# Nanobody swaps against protocatechuate 3,4-dioxygenase subunit alpha

The target was protocatechuate 3,4-dioxygenase subunit alpha from *Mycobacterium ahvazicum*.

Target sequence: MPCAAELVRDSDAGTIRLHGTVYDGDETPVPDALVELWQAGDGCTGWGRAATDSDGHYGFTTVLPQHPPFFALTVFARGLLDRLFTRAYLPGADPGTDPVLGAVDAERRATLLCVPESRKDYRFDIRLQGRRETVFLAYRGAGG

Starting nanobody, numbered sequentially: EVQLVESGGGLVQAGGSLRLSCVASGIILNGGAMAWYRQPPGNERDWVATIYRGTRNYADSVKGRFTVSRDNAKNTLYLQMNSLEPEDTATYYCWDQAYMIWGQGTLVTVSS

Modelled complex:
């Protein structure tokens, strides 16, 4: 099975890392969650998946998304009845030009933004419930 | 009317120190990440430091010389810059995650 938390090899120019922790509503890390990533691009940069470790931490090795400047994420975790969709936007994303981001209340937009930890490392924590719950997107099924 | 306003830039000799401030107005800074970036003349904007909750991260080129901190009572983010080098010459910008905004920038010039 092609896995991957590693969508490209580390030696490729422009390689970056997206990582974070999945938390439940009590700020407790969730082990054994599955995070799937999709981004526009060629080759292995199109999609990948990673399970959280015993500390609730997940990670991907990929490249910066071009336009639009986000990673699309799907999360599966114990206790969820269905999968959850979200987006991890990079710094510099503009709610004036991204209709999804523009539709989110300003106070909640931060839950959709990566935190830069280096030139090549970005953190995106996912909170499944609680006051600081990540914004999850509702996609209508086929038929629309 | 949410704004970030940087100040504290100026001309300094190599080896010197400066402290930059980024004051938020129109809001009270909460728990989101904040960062400093810099744009050297003729170059792209480059990440310098991030503060997020209890964690602070620095670019390798400034680690040990720069310190990011925040004072929530004053709605202010700081960047203490020590042992400045000519390569640190840039316009410095602060960025706030929660509101997705940048400040206008403050120029730092380090002369040899």
């Amino acid at each position: 099975m092609p896995c991957a938390a590693e969508l490209v090899r580390d030696s490729d120019a422009g390689t970056i890392r997206l990582h974070g922790t999945v938390y439940d509503g009590d700020e407790t890390p969730v082990p054994d969650a599955l995070v799937e990533l999709w981004q526009a691009g060629d080759g292995c940069t199109g999609w990948g998946r990673a399970a959280t470790d015993s500390d609730g931490h997940y990670g991907f090795t990929t490249v910066l998304p071009q336009h639009p400047p986000f990673f699309a994420l799907t999360v599966f975790a114990r206790g969820l009845l269905d999968r959850l969709f979200t987006r991890a936007y990079l710094p510099g994303a503009d709610p004036g030009t991204d209709p999804v981001l523009g539709a989110v209340d300003a106070e909640r937009r931060a839950t959709l933004l990566c935190v830069p930890e280096s030139r090549k490392d970005y953190r995106f924590d996912i909170r499944l419930q609680g006051r600081r719950e990540t914004v999850f997107l509702a996609y209508r099924g086929a038929g629309g | 009317e949410v704004q970030l306003v940087e100040s504290g830039g100026g001309l300094v000799q190599a080896g010197g120190s400066l402290r930059l401030s980024c004051v938020a107005s129109g809001i009270i800074l909460n728990g989101g990440a904040m960062a400093w970036y810099r744009q050297p003349p003729g170059n792209e904007r480059d990440w310098v430091a991030t503060i997020y909750r209890g964690t602070r991260n620095y670019a390798d080129s400034v680690k040990g010389r720069f310190t990011v901190s925040r004072d929530n009572a004053k709605n202010t983010l700081y960047l203490q810059m020590n042992s400045l080098e000519p390569e640190d010459t840039a316009t410095y910008y602060c960025w706030d995650q929660a509101y997705m905004i940048w400040g206008q920038g403050t120029l730092v010039t380090v002369s040899s």

All structures and outcomes were computed, not measured, with each effect judged by comparing predicted interfaces.

## T55R/M100I

Binder Thr55 (CDR2) had no steady contact, while Met100 (CDR3) lay against target Ala93, Pro95, Leu101, Arg109 and Leu113. Owing to T55R/M100I, the predicted complex strengthened, and both swaps were kept. Ile100 retained those partners except Ala93, and Arg55 sat near the like-charged target Arg123. Branched isoleucine may have suited this largely nonpolar patch, but neither swap was tested alone.

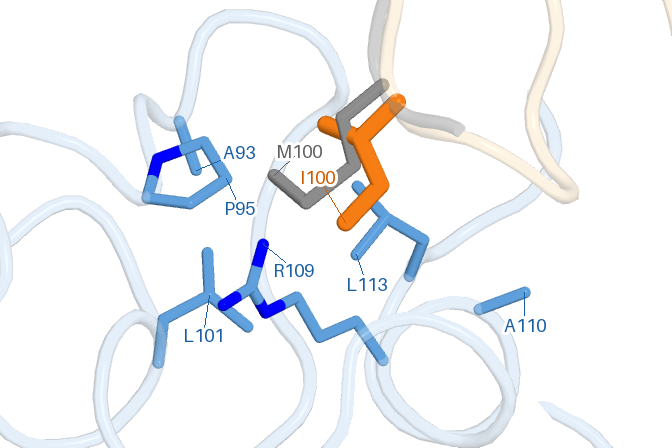
M100I beside target Pro95, Leu101, Arg109 and Leu113, with the old side chain gray, the new one orange and target residues blue. Each close-up shows one of several predicted models, with close polar atoms joined by dashes; only those that persist from model to model count as bonds in the text.

## Y52D

In the best design so far, binder Tyr52 (CDR2) only grazed target Arg132. The model predicted improved binding for Y52D, which was carried forward. Asp52 formed a salt bridge with target Arg123, and binder Arg55 gained one with target Glu117. The acid probably eased the crowding of positive charge here.

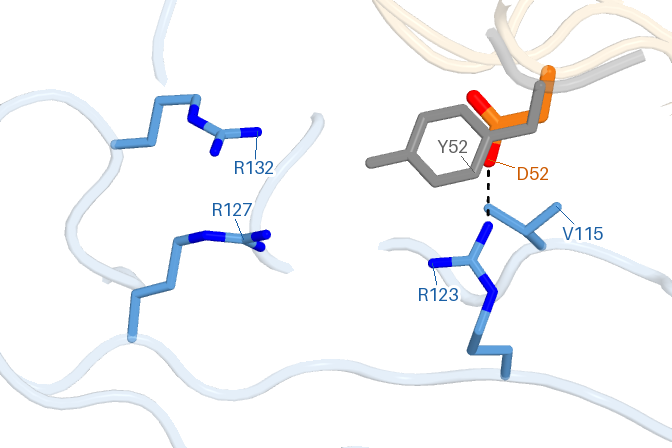
Y52D with target Val115, Arg123, Arg127 and Arg132.

## A35S/D52N

Binder Ala35 (CDR1) brushed target Pro116, and Asp52 paired with target Arg123. Introducing A35S/D52N sharply lowered predicted affinity. Ser35 still brushed Pro116, while Asn52 rested on target Val115 without the salt bridge. Losing the charge was a likely cause, though serine may have contributed.

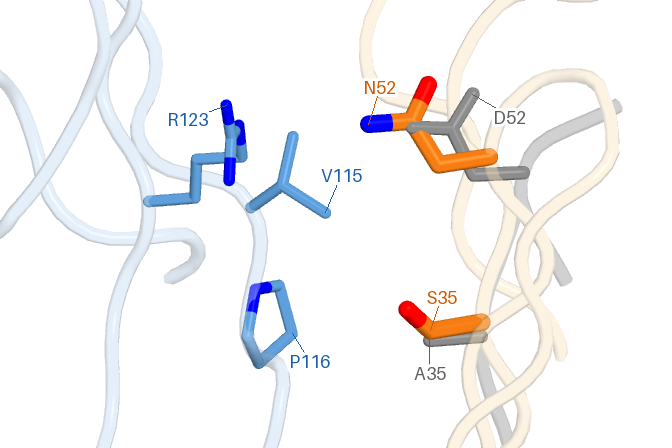
A35S/D52N with target Val115, Pro116 and Arg123.

## A35R/D52N/R55Y

Binder Ala35 lightly touched target Pro116, while Asp52 and Arg55 bridged to target Arg123 and Glu117, respectively. Our model estimated that A35R/D52N/R55Y greatly diminished binding. It could not place the binder reliably, so new contacts were unknown. Removing both charge pairs and adding bulk at position 35 could each have hurt.

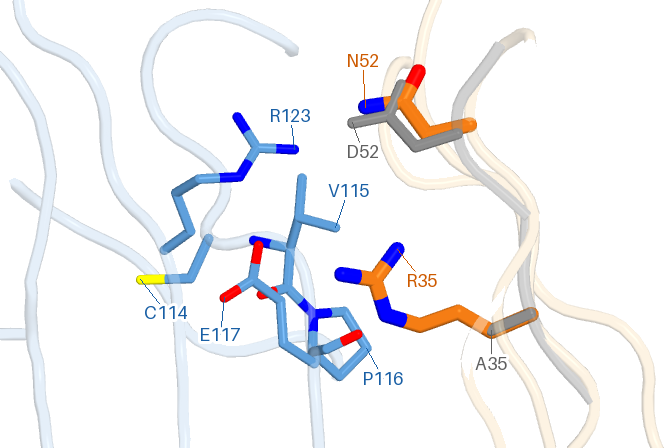
A35R and D52N laid onto the earlier design's pose, near target Val115, Pro116, Glu117 and Arg123.

## D52W/N57I

In CDR2, binder Asp52 paired with target Arg123 and Asn57 leaned on target Glu117. With D52W/N57I, the modelled complex weakened. Trp52 lay against target Val115 and Arg123, and Ile57 stayed on Glu117. Nonpolar packing seemed a poor substitute for the charge pair, although the swaps were not separated.

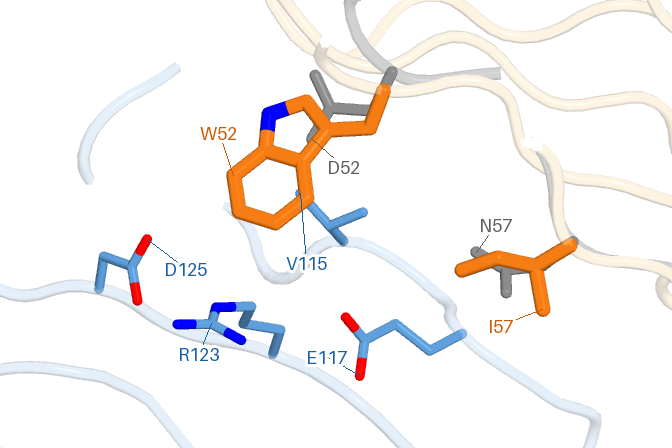
D52W/N57I with target Val115, Glu117, Arg123 and Asp125.

## G54S

Binder Gly54 (CDR2) made no lasting contact with the target. The model's output for G54S was essentially unaltered binding, and the swap was not kept. Ser54 also stayed clear of the target, which probably explained the indifference.

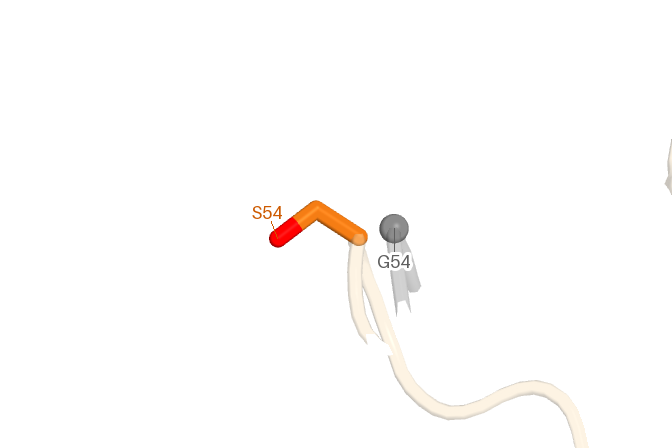
G54S, with no target residue close enough to be drawn.

## D52G/A98G

Binder Asp52 held its salt bridge to target Arg123, and Ala98 (CDR3) skimmed target Ala106 and Ala110. Introducing D52G/A98G lowered predicted affinity. Gly52 had no steady partner, Gly98 remained marginal, and binder Trp47 lost its packing on target Arg119. The missing acid was again a plausible cause.

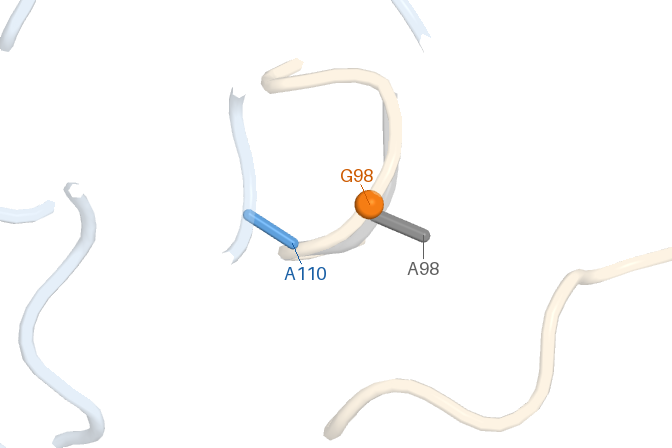
A98G beside target Ala110.

## I28T/G32W/A98G

Binder Ile28 and Gly32 (CDR1) had no steady contacts, and Ala98 skimmed target Ala106 and Ala110. Our model estimated that I28T/G32W/A98G boosted binding, making this variant the best design so far.

Trp32 packed against target Ala110, Thr111 and Arg132, while Thr28 stayed away and Gly98 remained peripheral. Binder Asn30 gained a backbone hydrogen bond to target Arg132, and Tyr99 settled on target Ala106, though binder Arg53 neared the like-charged target Arg127. The broad indole ring probably supplied useful new surface, but it was never tested alone.

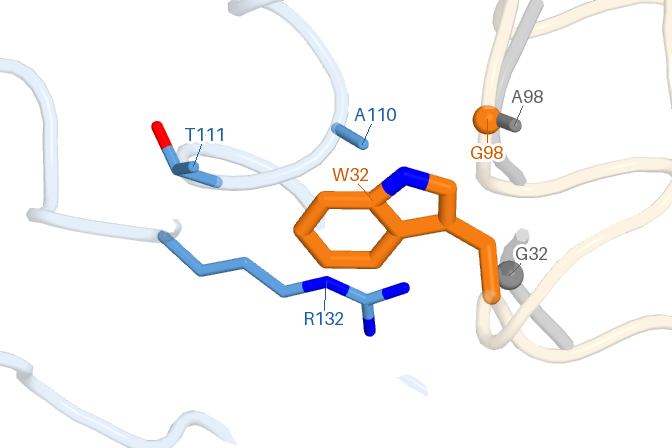
G32W and A98G with target Ala110, Thr111 and Arg132.

## D52N/Q97V/I100F

Binder Asp52 now only grazed target Val115. Binder Gln97 (CDR3) hydrogen-bonded to the backbone of target Ala110 and Leu113, and Ile100 occupied the patch around target Leu101. Owing to D52N/Q97V/I100F, the predicted complex weakened greatly.

Asn52 rested on Val115, Val97 packed without those hydrogen bonds, and Phe100 reached further, to target Tyr89 and Ala93. Binder Trp95 lost its hydrogen bond to the target Pro91 backbone. Lost polar bonds, the missing acid or the bulkier ring could have been responsible.

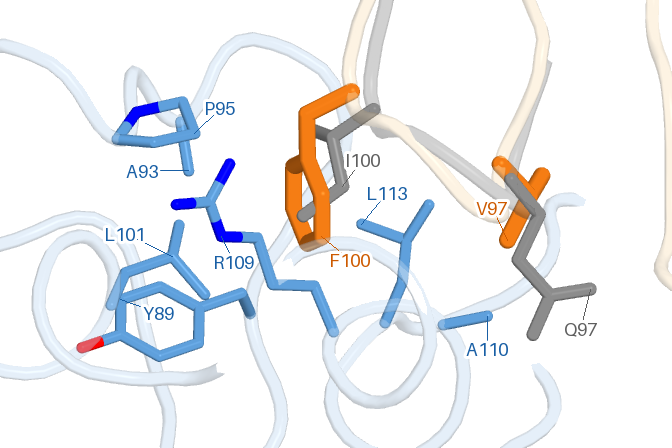
Q97V and I100F with target Tyr89, Pro95, Leu101, Ala110 and Leu113.

## R53G/Q97K/G98A

Binder Arg53 (CDR2) sat near target Arg127, Gln97 bonded to the backbone of target Ala110 and Leu113, and Gly98 brushed target Ala106 and Ala110. The model predicted roughly unaltered binding for R53G/Q97K/G98A, so it was not adopted.

Gly53 had no steady contact, and Ala98 stayed marginal. Lys97 kept the Leu113 bond and, like Asp52, packed on target Val115. Lysine may have stood in for glutamine, or relief of repulsion may have masked a loss.

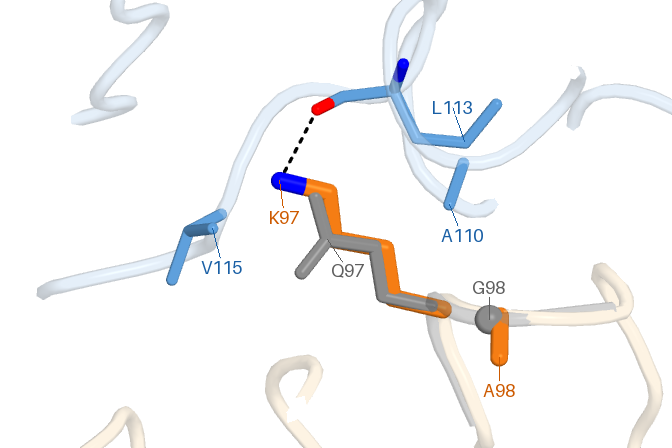
Q97K and G98A with target Ala110, Leu113 and Val115.

## T50L/Y99I

Binder Thr50 (CDR2) hydrogen-bonded to the target Pro116 backbone, and Tyr99 (CDR3) lay on target Ala106. Introducing T50L/Y99I left predicted affinity about the same, and neither swap was kept.

Leu50 packed along target Val115, Pro116 and Glu117, while Ile99 lost contact. Binder Trp47 and Asn57 gained hydrogen bonds to the backbone of Pro116 and Glu117, respectively, but Trp95 lost its bond to target Pro91. Gains and losses may have cancelled.

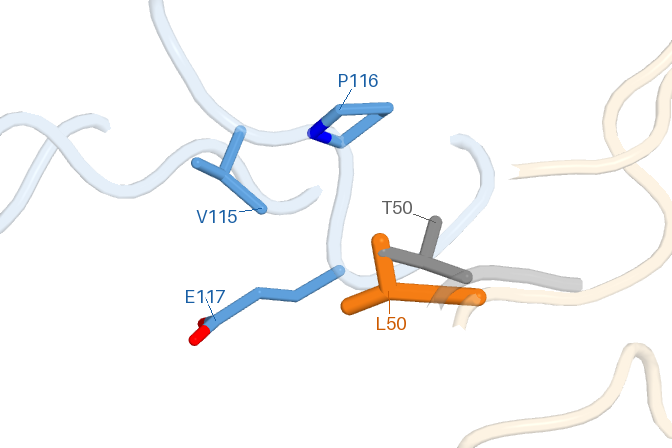
T50L with target Val115, Pro116 and Glu117.

## N57R

Binder Asn57 rested against target Glu117. Our model estimated that N57R did not appreciably change binding, and asparagine stayed. Arg57 packed on Glu117 without forming a salt bridge, so the opposite charge apparently added little.

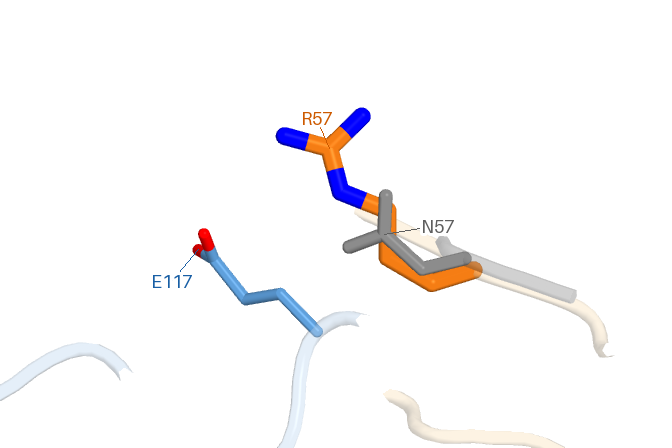
N57R beside target Glu117.

## A33S/I100R

Binder Ala33 (CDR1) packed on target Val115, and Ile100 on target Pro95, Leu101, Arg109 and Leu113. With A33S/I100R, the computed complex weakened severely, and no reliable pose emerged. Both swaps made nonpolar contacts polar. Placing a charge among leucines and near target Arg109 seemed the likelier problem, but was not isolated.

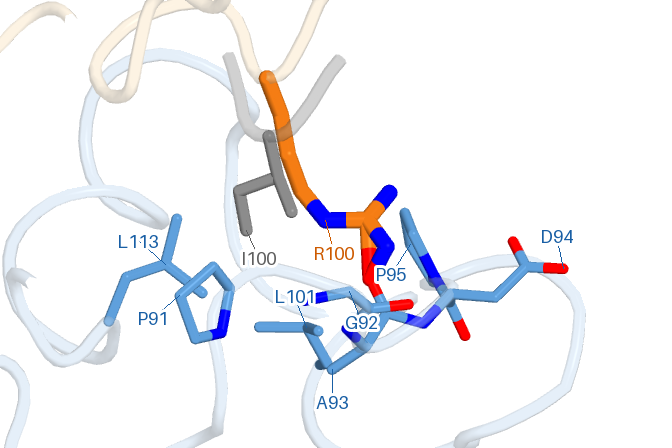
I100R with target Ala93, Asp94, Pro95, Leu101 and Leu113.

## N30G/G98A

Binder Asn30 (CDR1) made a backbone hydrogen bond to target Arg132, and Gly98 skimmed target Ala106 and Ala110. Model output for N30G/G98A indicated much the same binding, so the variant was set aside. Gly30 lost the contact and Ala98 remained peripheral, suggesting that neither position carried much weight.

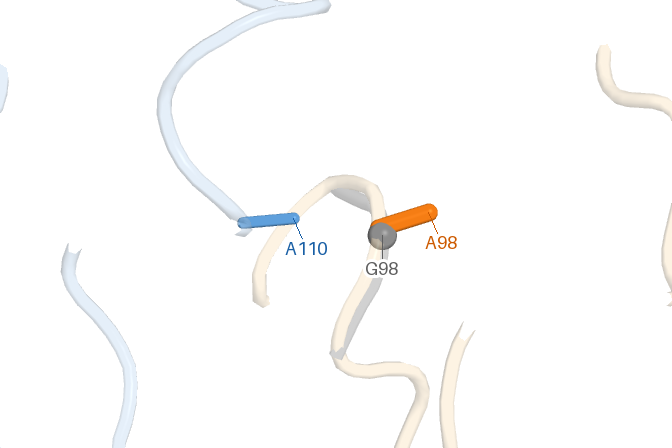
G98A beside target Ala110.

## N57D

Binder Asn57 again started against target Glu117. Introducing N57D kept predicted affinity about level, and the swap was not retained. Asp57 still packed on Glu117 despite their like charges. With arginine also tolerated, this position appeared insensitive to charge.

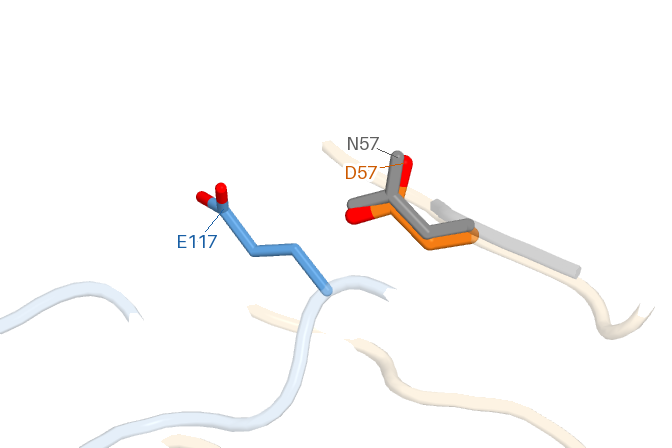
N57D beside target Glu117.

## What the predictions favored

The best design overall carried I28T/G32W/Y52D/T55R/A98G/M100I. It had a confidently modelled interface and was predicted to bind far better than the start.

Final sequence: EVQLVESGGGLVQAGGSLRLSCVASGITLNGWAMAWYRQPPGNERDWVATIDRGRRNYADSVKGRFTVSRDNAKNTLYLQMNSLEPEDTATYYCWDQGYIIWGQGTLVTVSS

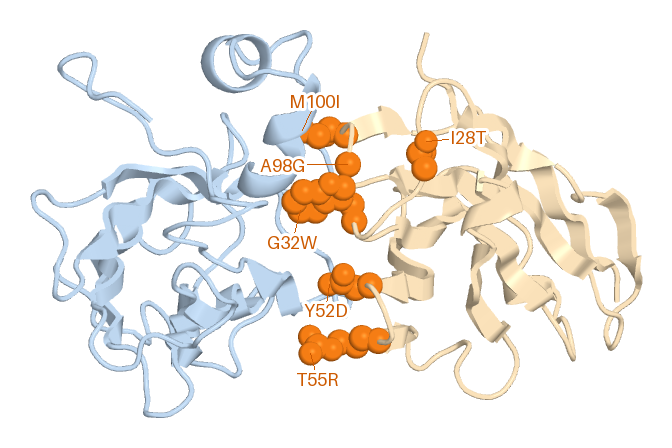
The final complex, with the target pale blue, the binder pale orange and side chains changed from the start as orange spheres.

The predictions favored a nonpolar side chain such as isoleucine at binder position 100, against target Pro95, Leu101 and Leu113, and probably a large aromatic at 32, against target Ala110, Thr111 and Arg132. Position 97 seemed to need a donor for hydrogen bonds to the target backbone around Leu113.

The clearest single-swap gain came from aspartate at binder position 52, near the target's arginines. Every variant replacing it fared worse, although all carried other swaps and its salt bridge was absent from the final model.

Binder Ala33, Trp47 and Trp95 packed along target Val115 to Arg119, and Asp46 paired with Arg119. Of these, only Ala33 was varied. Binder positions 30, 54, 57 and 98 appeared tolerant of the swaps tried.

Judging from combined swaps, the predictions argued against removing the binder's acid at 52, placing valine at 97, putting arginine or phenylalanine at 100, or disturbing the alanines at 33 and 35.